# Side-chain edits in a nanobody against a GIY-YIG domain protein

The target is a bacterial GIY-YIG domain-containing protein, possibly just one domain of it. The site is mostly helical, with a few loop residues.

Target sequence: MNKSSYVYILASGLNGTLYVGVTSNLIKRVWQHREGLADGFSKQYGVKNLVWYEVHAEIAEAIRREKQIKKWDRRWKLELIQKSNPRWLDLYADITS

Starting nanobody: EVQLVESGGGLVQPGRSLTLSCAASGSITDNKMMGWYRQAPGKQRELVAAIFRDDTIYADSVKGRFTISRDNAKNSIYLQMNSLRPEDTALYYCARIDFYGGWKYYWGQGTQVTVSS

Predicted structure:
């Protein structure tokens, strides 16, 4: 069984409100956020677009990384997104291909 | 153009069951996200259940009572609704969700479910 874990960032839009999370099923989790079933903050602020993610072999590493990123100032989270996704494209189609 | 046709709605007493069906003109195999939504009078349309590949999601209000399924051979999805309550009364819509170039929803015309004594 080869099961990956993911740290991810959702955004409400270009340079928008951010949500940082961790999951073992990225496709399903982002889908749940999109439908308002995952988190009250993401639902309230319309934080639905997957703009960044990172794959980890182990859930403990993903959780540690997620906690680290959550503590960053906003500007560091923006730099992380802009480094790999400068146009803030919704990456959902890419992870379902 | 995707066409979605719902059927199976009706008037039922509380505690009873119904099965909704949605037949699609385009492929809804494992690579298409499909779902059931409902809209009660004066309320916004809300997700009931959805299916994509081996994954399903459900609204909290229907977990344990409703089950979504897909039959690829019949190009159809179903919603088994058990232990129906008056608050389940709504127009139920089948949807296909595409996310090429952004999220797009394709809707059927809906089938009415009324749960009343």
């Amino acid at each position: 069984m080869n099961k990956s874990s993911y740290v991810y960032i959702l955004a409400s839009g270009l340079n928008g409100t951010l949500y940082v999370g961790v999951t073992s099923n990225l496709i399903k989790r982002v889908w749940q956020h999109r439908e308002g079933l995952a988190d009250g903050f993401s639902k309230q602020y319309g934080v639905k677009n997957l703009v960044w993610y990172e794959v980890h072999a182990e859930i403990a590493e993903a959780i540690r990384r997620e906690k680290q990123i959550k503590k960053w100032d906003r500007r560091w989270k923006l730099e992380l997104i802009q480094k790999s996704n400068p146009r803030w494209l919704d990456l959902y189609a890419d992870i379902t291909s | 153009e995707v066409q979605l046709v719902e059927s199976g709605g009706g008037l039922v007493q509380p505690g009873r069951s119904l099965t909704l069906s949605c037949a699609a003109s385009g492929s809804i195999t494992d690579n298409k996200m499909m779902g059931w939504y409902r809209q009660a009078p004066g309320k916004q349309r809300e997700l009931v259940a959805a299916i994509f590949r081996d994954d399903t999601i459900y609204a909290d209000s229907v977990k344990g009572r409703f089950t979504i399924s897909r039959d690829n051979a019949k190009n159809s999805i179903y919603l088994q609704m058990n232990s129906l309550r008056p608050e389940d009364t709504a127009l139920y819509y089948c949807a296909r969700i595409d996310f090429y170039g952004g999220w797009k929803y394709y809707w059927g015309q809906g089938t009415q479910v009324t749960v009343s004594s």

On the target, Ile27, Trp31, Leu37, Tyr92 and Ala93 offer nonpolar surface, alongside polar or charged Asn25, Lys28, Gln32, Arg34, Glu35, Asp90 and Thr96. Numbering is sequential along each chain, with no antibody scheme applied.

All structures and outcomes here are computed predictions, untested by experiment. Each round edits the nanobody and compares it with the best design so far.

## Round 1: phenylalanine 52 to glutamine

The glutamine variant shows far poorer predicted binding and is dropped. In the binder's CDR2, Phe52 rests against target Ile27, Trp31 and Thr96. The variant has no reliable pose, but a polar amide is presumably a poor substitute for a ring on this largely nonpolar patch.

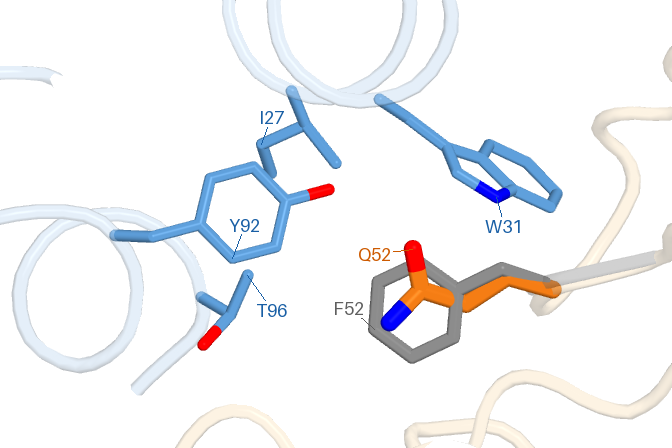
Phenylalanine 52 (gray) to glutamine (orange), overlaid on the earlier pose, with target Ile27, Trp31, Tyr92 and Thr96 in blue. These views use one predicted model apiece and draw its polar contacts as dashes; the discussion ignores those that don't recur across predictions.

## Round 2: tryptophan 103 to tyrosine

This variant is expected to bind far less strongly, so tryptophan stays. From CDR3, Trp103 lies against target Arg34 and Tyr92 and hydrogen-bonds to Asp90. The variant cannot be placed confidently; tyrosine's smaller ring may be unable to combine that packing and bonding.

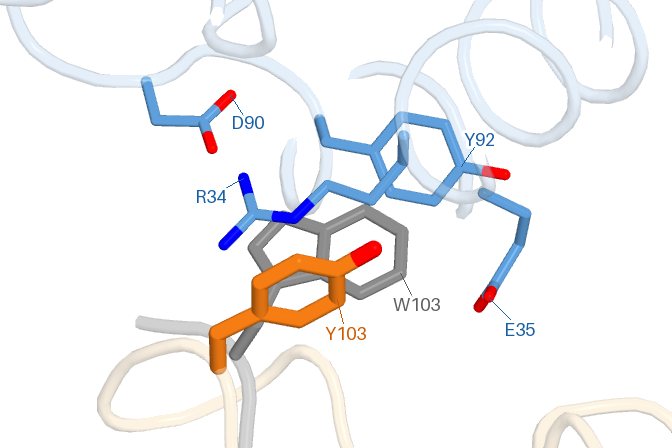
Tryptophan 103 to tyrosine, overlaid on the earlier pose, with target Arg34, Glu35, Asp90 and Tyr92.

## Round 3: aspartate 55 to proline

With proline here, the modelled binder holds the target far less firmly, and the edit is discarded. Asp55 in CDR2 hydrogen-bonds to target Asn25 and touches Lys28. No dependable pose emerges with proline, whose constrained backbone might distort the loop.

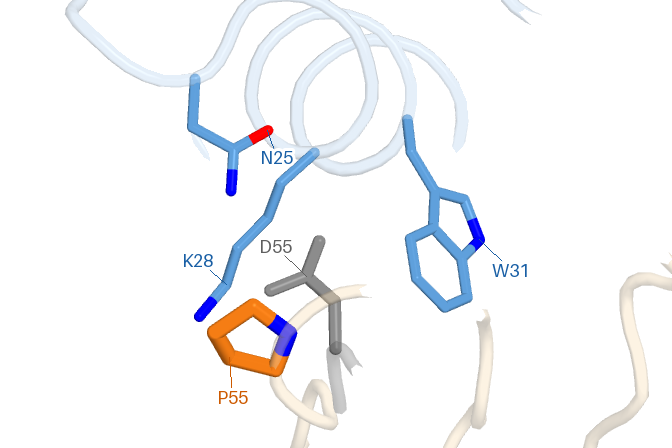
Aspartate 55 to proline, overlaid on the earlier pose, with target Asn25, Lys28 and Trp31.

## Round 4: aspartate 55 to isoleucine

Where this edit is made, predicted affinity climbs, and it is carried forward. Ile55 gives up the hydrogen bond to target Asn25, keeps Lys28 and reaches Ile27, while binder Ile57 loses contact with target Glu35. Nonpolar packing seems worth more here than the polar bond.

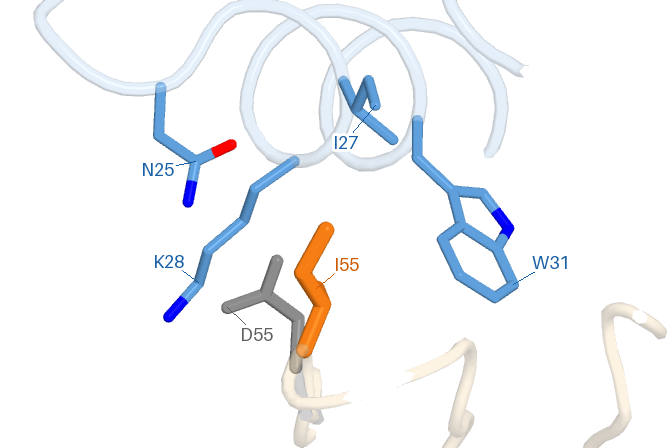
Aspartate 55 to isoleucine, with target Asn25, Ile27, Lys28 and Trp31.

## Round 5: tryptophan 103 to isoleucine

Carrying this edit, the modelled complex appears far less stable, so tryptophan remains. Binder Trp103 now spans target Trp31, Arg34 and Tyr92 and bonds to Asp90, whereas isoleucine only grazes Arg34. Binder Met33 gains target Thr96, but binder Thr56 loses its backbone hydrogen bond to target Lys28. Hydrophobicity alone apparently cannot replace the broad indole and its NH donor.

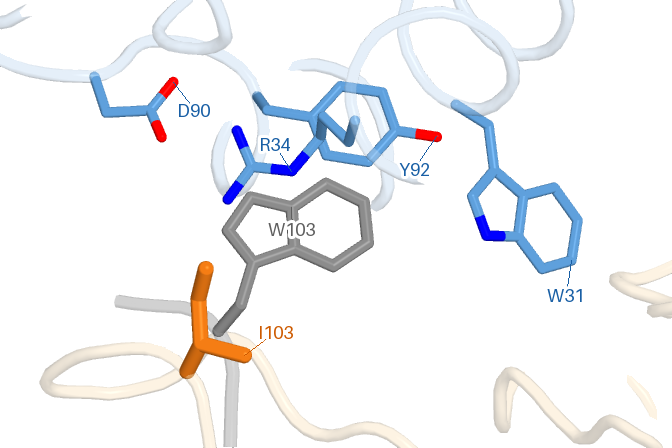
Tryptophan 103 to isoleucine, with target Trp31, Arg34, Asp90 and Tyr92.

## Round 6: glycine 101 to serine

The serine variant shows better predicted binding and becomes the best design so far. Neither residue at this CDR3 position makes lasting contact with the target. Elsewhere, binder Leu47 and Ile57 pick up target Leu37, and binder Ile55 picks up target Trp31. Serine is less flexible than glycine, so it may help indirectly by steadying the loop.

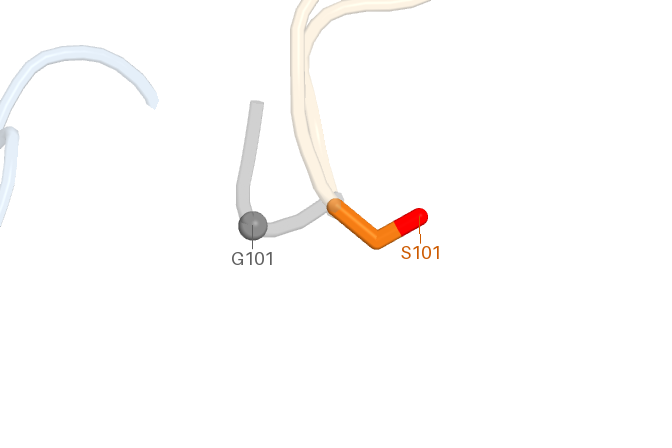
Glycine 101 to serine, with no target residue near enough to draw.

## Round 7: lysine 32 to asparagine and threonine 56 to glutamine

The double variant is predicted to bind more strongly, and both edits are kept. Position 32 in CDR1 has no steady target contact, and position 56 in CDR2 only brushes target Lys28, before and after. Binder Arg53 gains packing against target Thr96, but the contacts explain little, and neither edit can be credited alone.

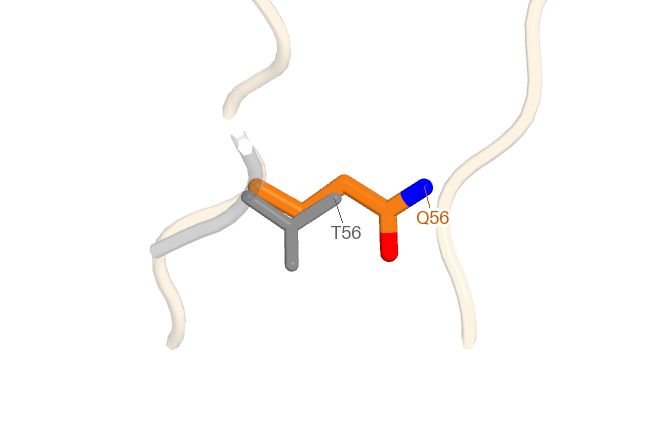
Threonine 56 to glutamine, with no target residue near enough to draw.

## Round 8: methionine 33 to valine

With valine, the binder is predicted to hold the target far less firmly, so methionine stays. Met33 in CDR1 bridges target Trp31 and Tyr92, while valine reaches only Trp31. Binder Phe99 also trades target Ala93 for Trp31, and binder Arg53 stops packing against target Thr96. The short, branched side chain probably cannot fill the space between the target's rings.

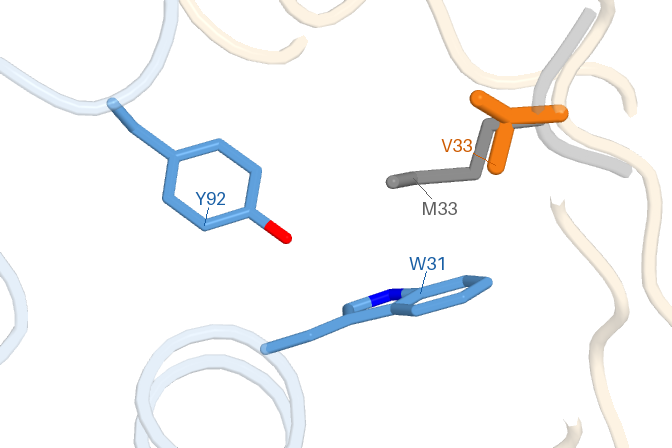
Methionine 33 to valine, with target Trp31 and Tyr92.

## Round 9: arginine 53 to histidine

Where histidine goes in, computed affinity slips, and the edit is dropped. Arg53 in CDR2 leans on target Thr96 and hydrogen-bonds to its backbone. Histidine keeps no consistent contact, likely because it lacks arginine's reach.

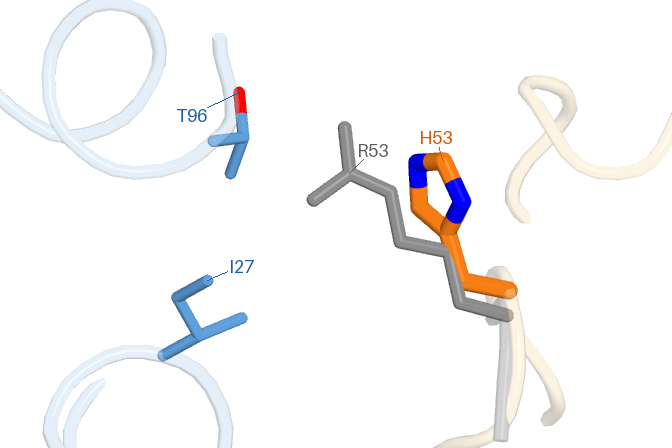
Arginine 53 to histidine, with target Ile27 and Thr96.

## Round 10: phenylalanine 52 to tryptophan and phenylalanine 99 to tyrosine

Carrying both edits, the modelled complex appears less stable, and neither is kept. Trp52 still covers target Ile27, Trp31 and Thr96. In CDR3, Tyr99 retains target Tyr92, Ala93 and Thr96 and adds a hydrogen bond to Thr96. However, binder Met33 loses target Tyr92, and binder Arg53 loses its bond and packing with target Thr96. The added bulk may displace these neighbours, though the edits' effects cannot be separated.

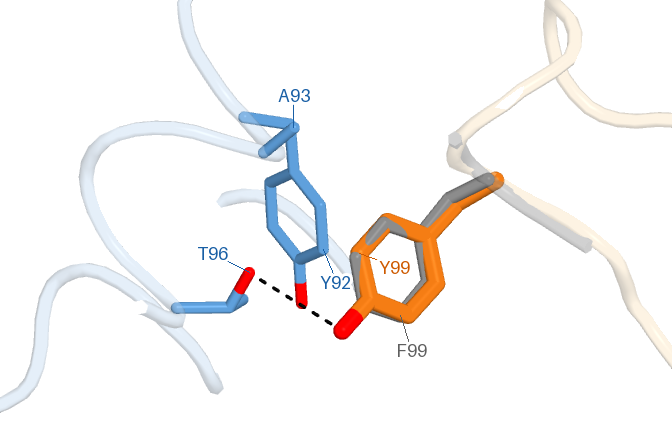
Phenylalanine 99 to tyrosine, with target Tyr92, Ala93 and Thr96.

## Round 11: phenylalanine 52 to aspartate

The aspartate variant shows far poorer computed binding and is set aside. It yields no trustworthy pose. Losing the ring against target Ile27, Trp31 and Thr96 is probably compounded by the cost of burying a charge there.

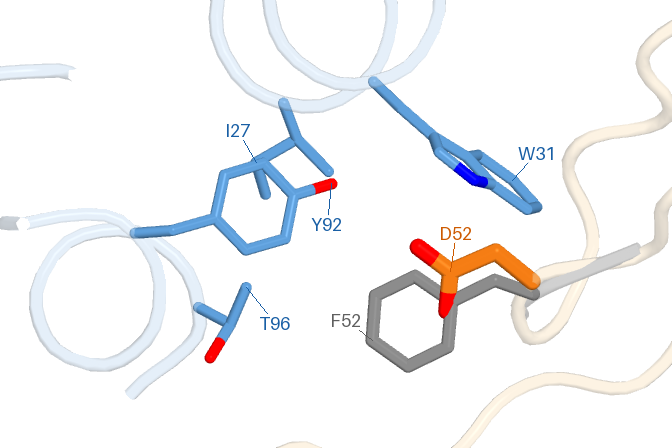
Phenylalanine 52 to aspartate, overlaid on the earlier pose, with target Ile27, Trp31, Tyr92 and Thr96.

## Round 12: isoleucine 55 to serine and phenylalanine 99 to glutamate

This variant is expected to bind far less strongly, so both edits are dropped. Binder Ile55 covers target Ile27, Lys28 and Trp31, and binder Phe99 covers target Tyr92, Ala93 and Thr96. With polar replacements, the pose is uncertain. Lost nonpolar packing is a plausible cause, but either edit could be responsible.

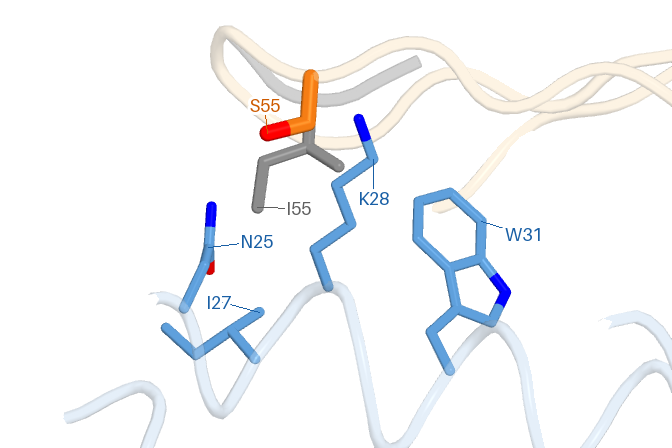
Isoleucine 55 to serine, overlaid on the earlier pose, with target Asn25, Ile27, Lys28 and Trp31.

## Round 13: tyrosine 100 to arginine

With arginine, the modelled binder holds the target about as firmly, and tyrosine is retained. Tyr100 in CDR3 sits against target Ala93, while arginine only skims Ala93 and Thr96. This suggests the ring's contact contributes little.

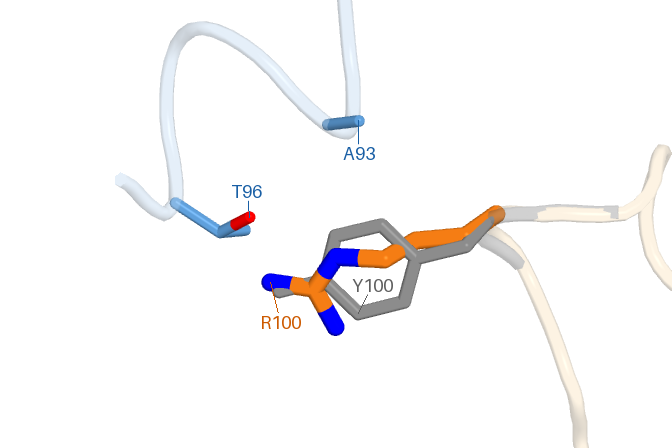
Tyrosine 100 to arginine, with target Ala93 and Thr96.

## Round 14: isoleucine 55 to methionine

Where methionine is substituted, predicted affinity is roughly preserved, and isoleucine stays. Met55 keeps target Ile27 and Lys28 but misses Trp31. Either hydrophobic side chain seems to supply the packing that matters here.

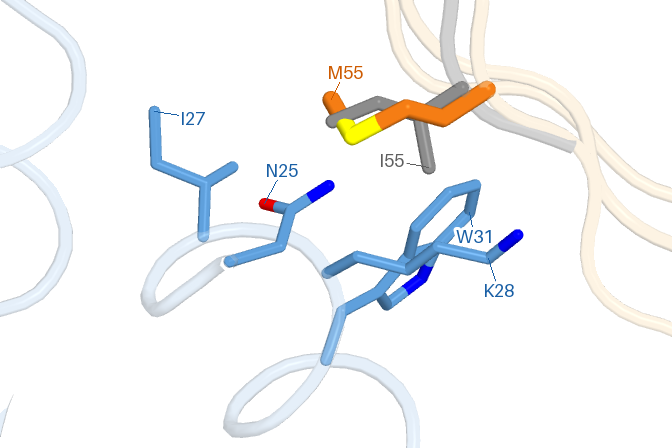
Isoleucine 55 to methionine, with target Asn25, Ile27, Lys28 and Trp31.

## Round 15: tyrosine 105 to arginine

Carrying arginine, the computed complex appears about as stable as the best design so far, which stands. The hydrogen bond from Tyr105 in CDR3 to target Glu35 becomes a salt bridge. The cost of stripping water from the charges may offset their attraction.

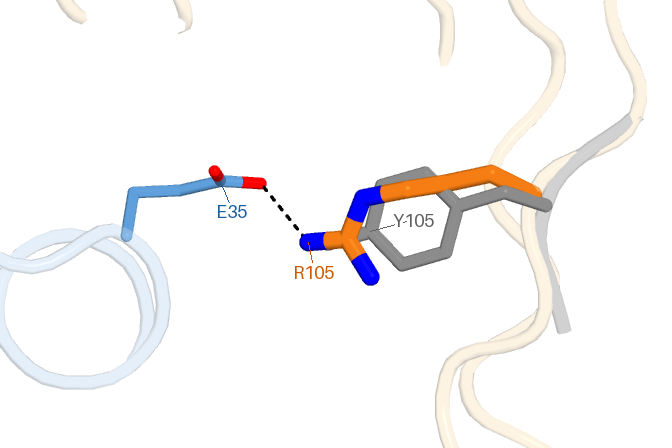
Tyrosine 105 to arginine, with target Glu35.

## Round 16: phenylalanine 52 to glutamine

Made on the current design, the glutamine variant again shows far poorer predicted binding and is dropped. This time there is a pose to inspect: Gln52 touches target Trp31 but loses Ile27 and Thr96, and binder Arg53 no longer packs against target Thr96. That supports the idea that the ring ties this patch together.

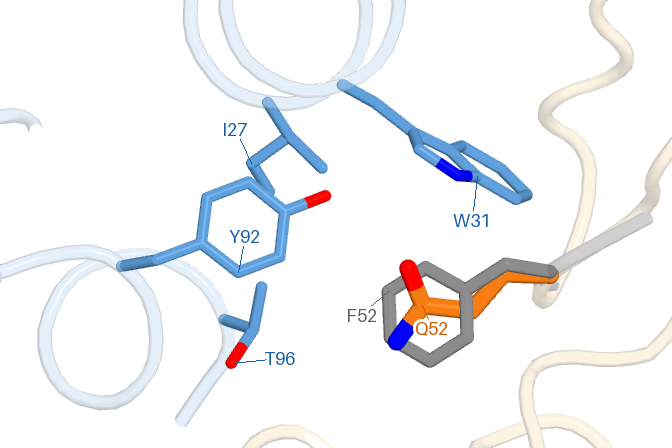
Phenylalanine 52 to glutamine, with target Ile27, Trp31, Tyr92 and Thr96.

## The resulting design

The best design overall carries lysine 32 to asparagine, aspartate 55 to isoleucine, threonine 56 to glutamine and glycine 101 to serine. It is predicted to bind far better than the start, with a confidently modelled interface.

Final sequence: EVQLVESGGGLVQPGRSLTLSCAASGSITDNNMMGWYRQAPGKQRELVAAIFRDIQIYADSVKGRFTISRDNAKNSIYLQMNSLRPEDTALYYCARIDFYSGWKYYWGQGTQVTVSS

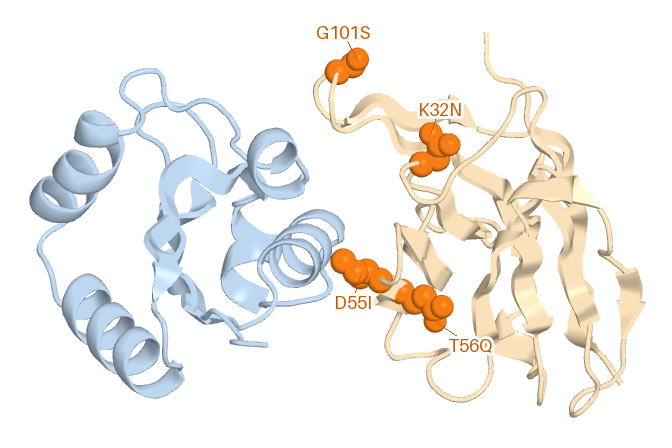
The whole final complex, with the target pale blue, the binder pale orange and side chains that differ from the start as orange spheres.

## What this target wants from a binder

The predictions favor nonpolar coverage around target Ile27, Trp31 and Tyr92. On the binder, that means a phenyl ring at 52, a long, flexible methionine at 33, and tryptophan at 103, which also bonds to target Asp90. Binder position 55 does well with isoleucine or methionine, and 53 favors arginine's reach to target Thr96.

Binder Phe99 covers the patch around target Ala93, though it is never edited alone. Binder Tyr37, Leu47, Ala50 and Ile57 also line the interface, but their preferences are untested. Arginine is tolerated at binder positions 100 and 105, and serine is favored over glycine at 101 despite making no steady contact.

The models argue against glutamine or aspartate at binder position 52, smaller side chains at 33 or 103, histidine at 53 and proline at 55. They also disfavor making 55 and 99 polar together, or enlarging 52 and 99 together, even when that adds a hydrogen bond.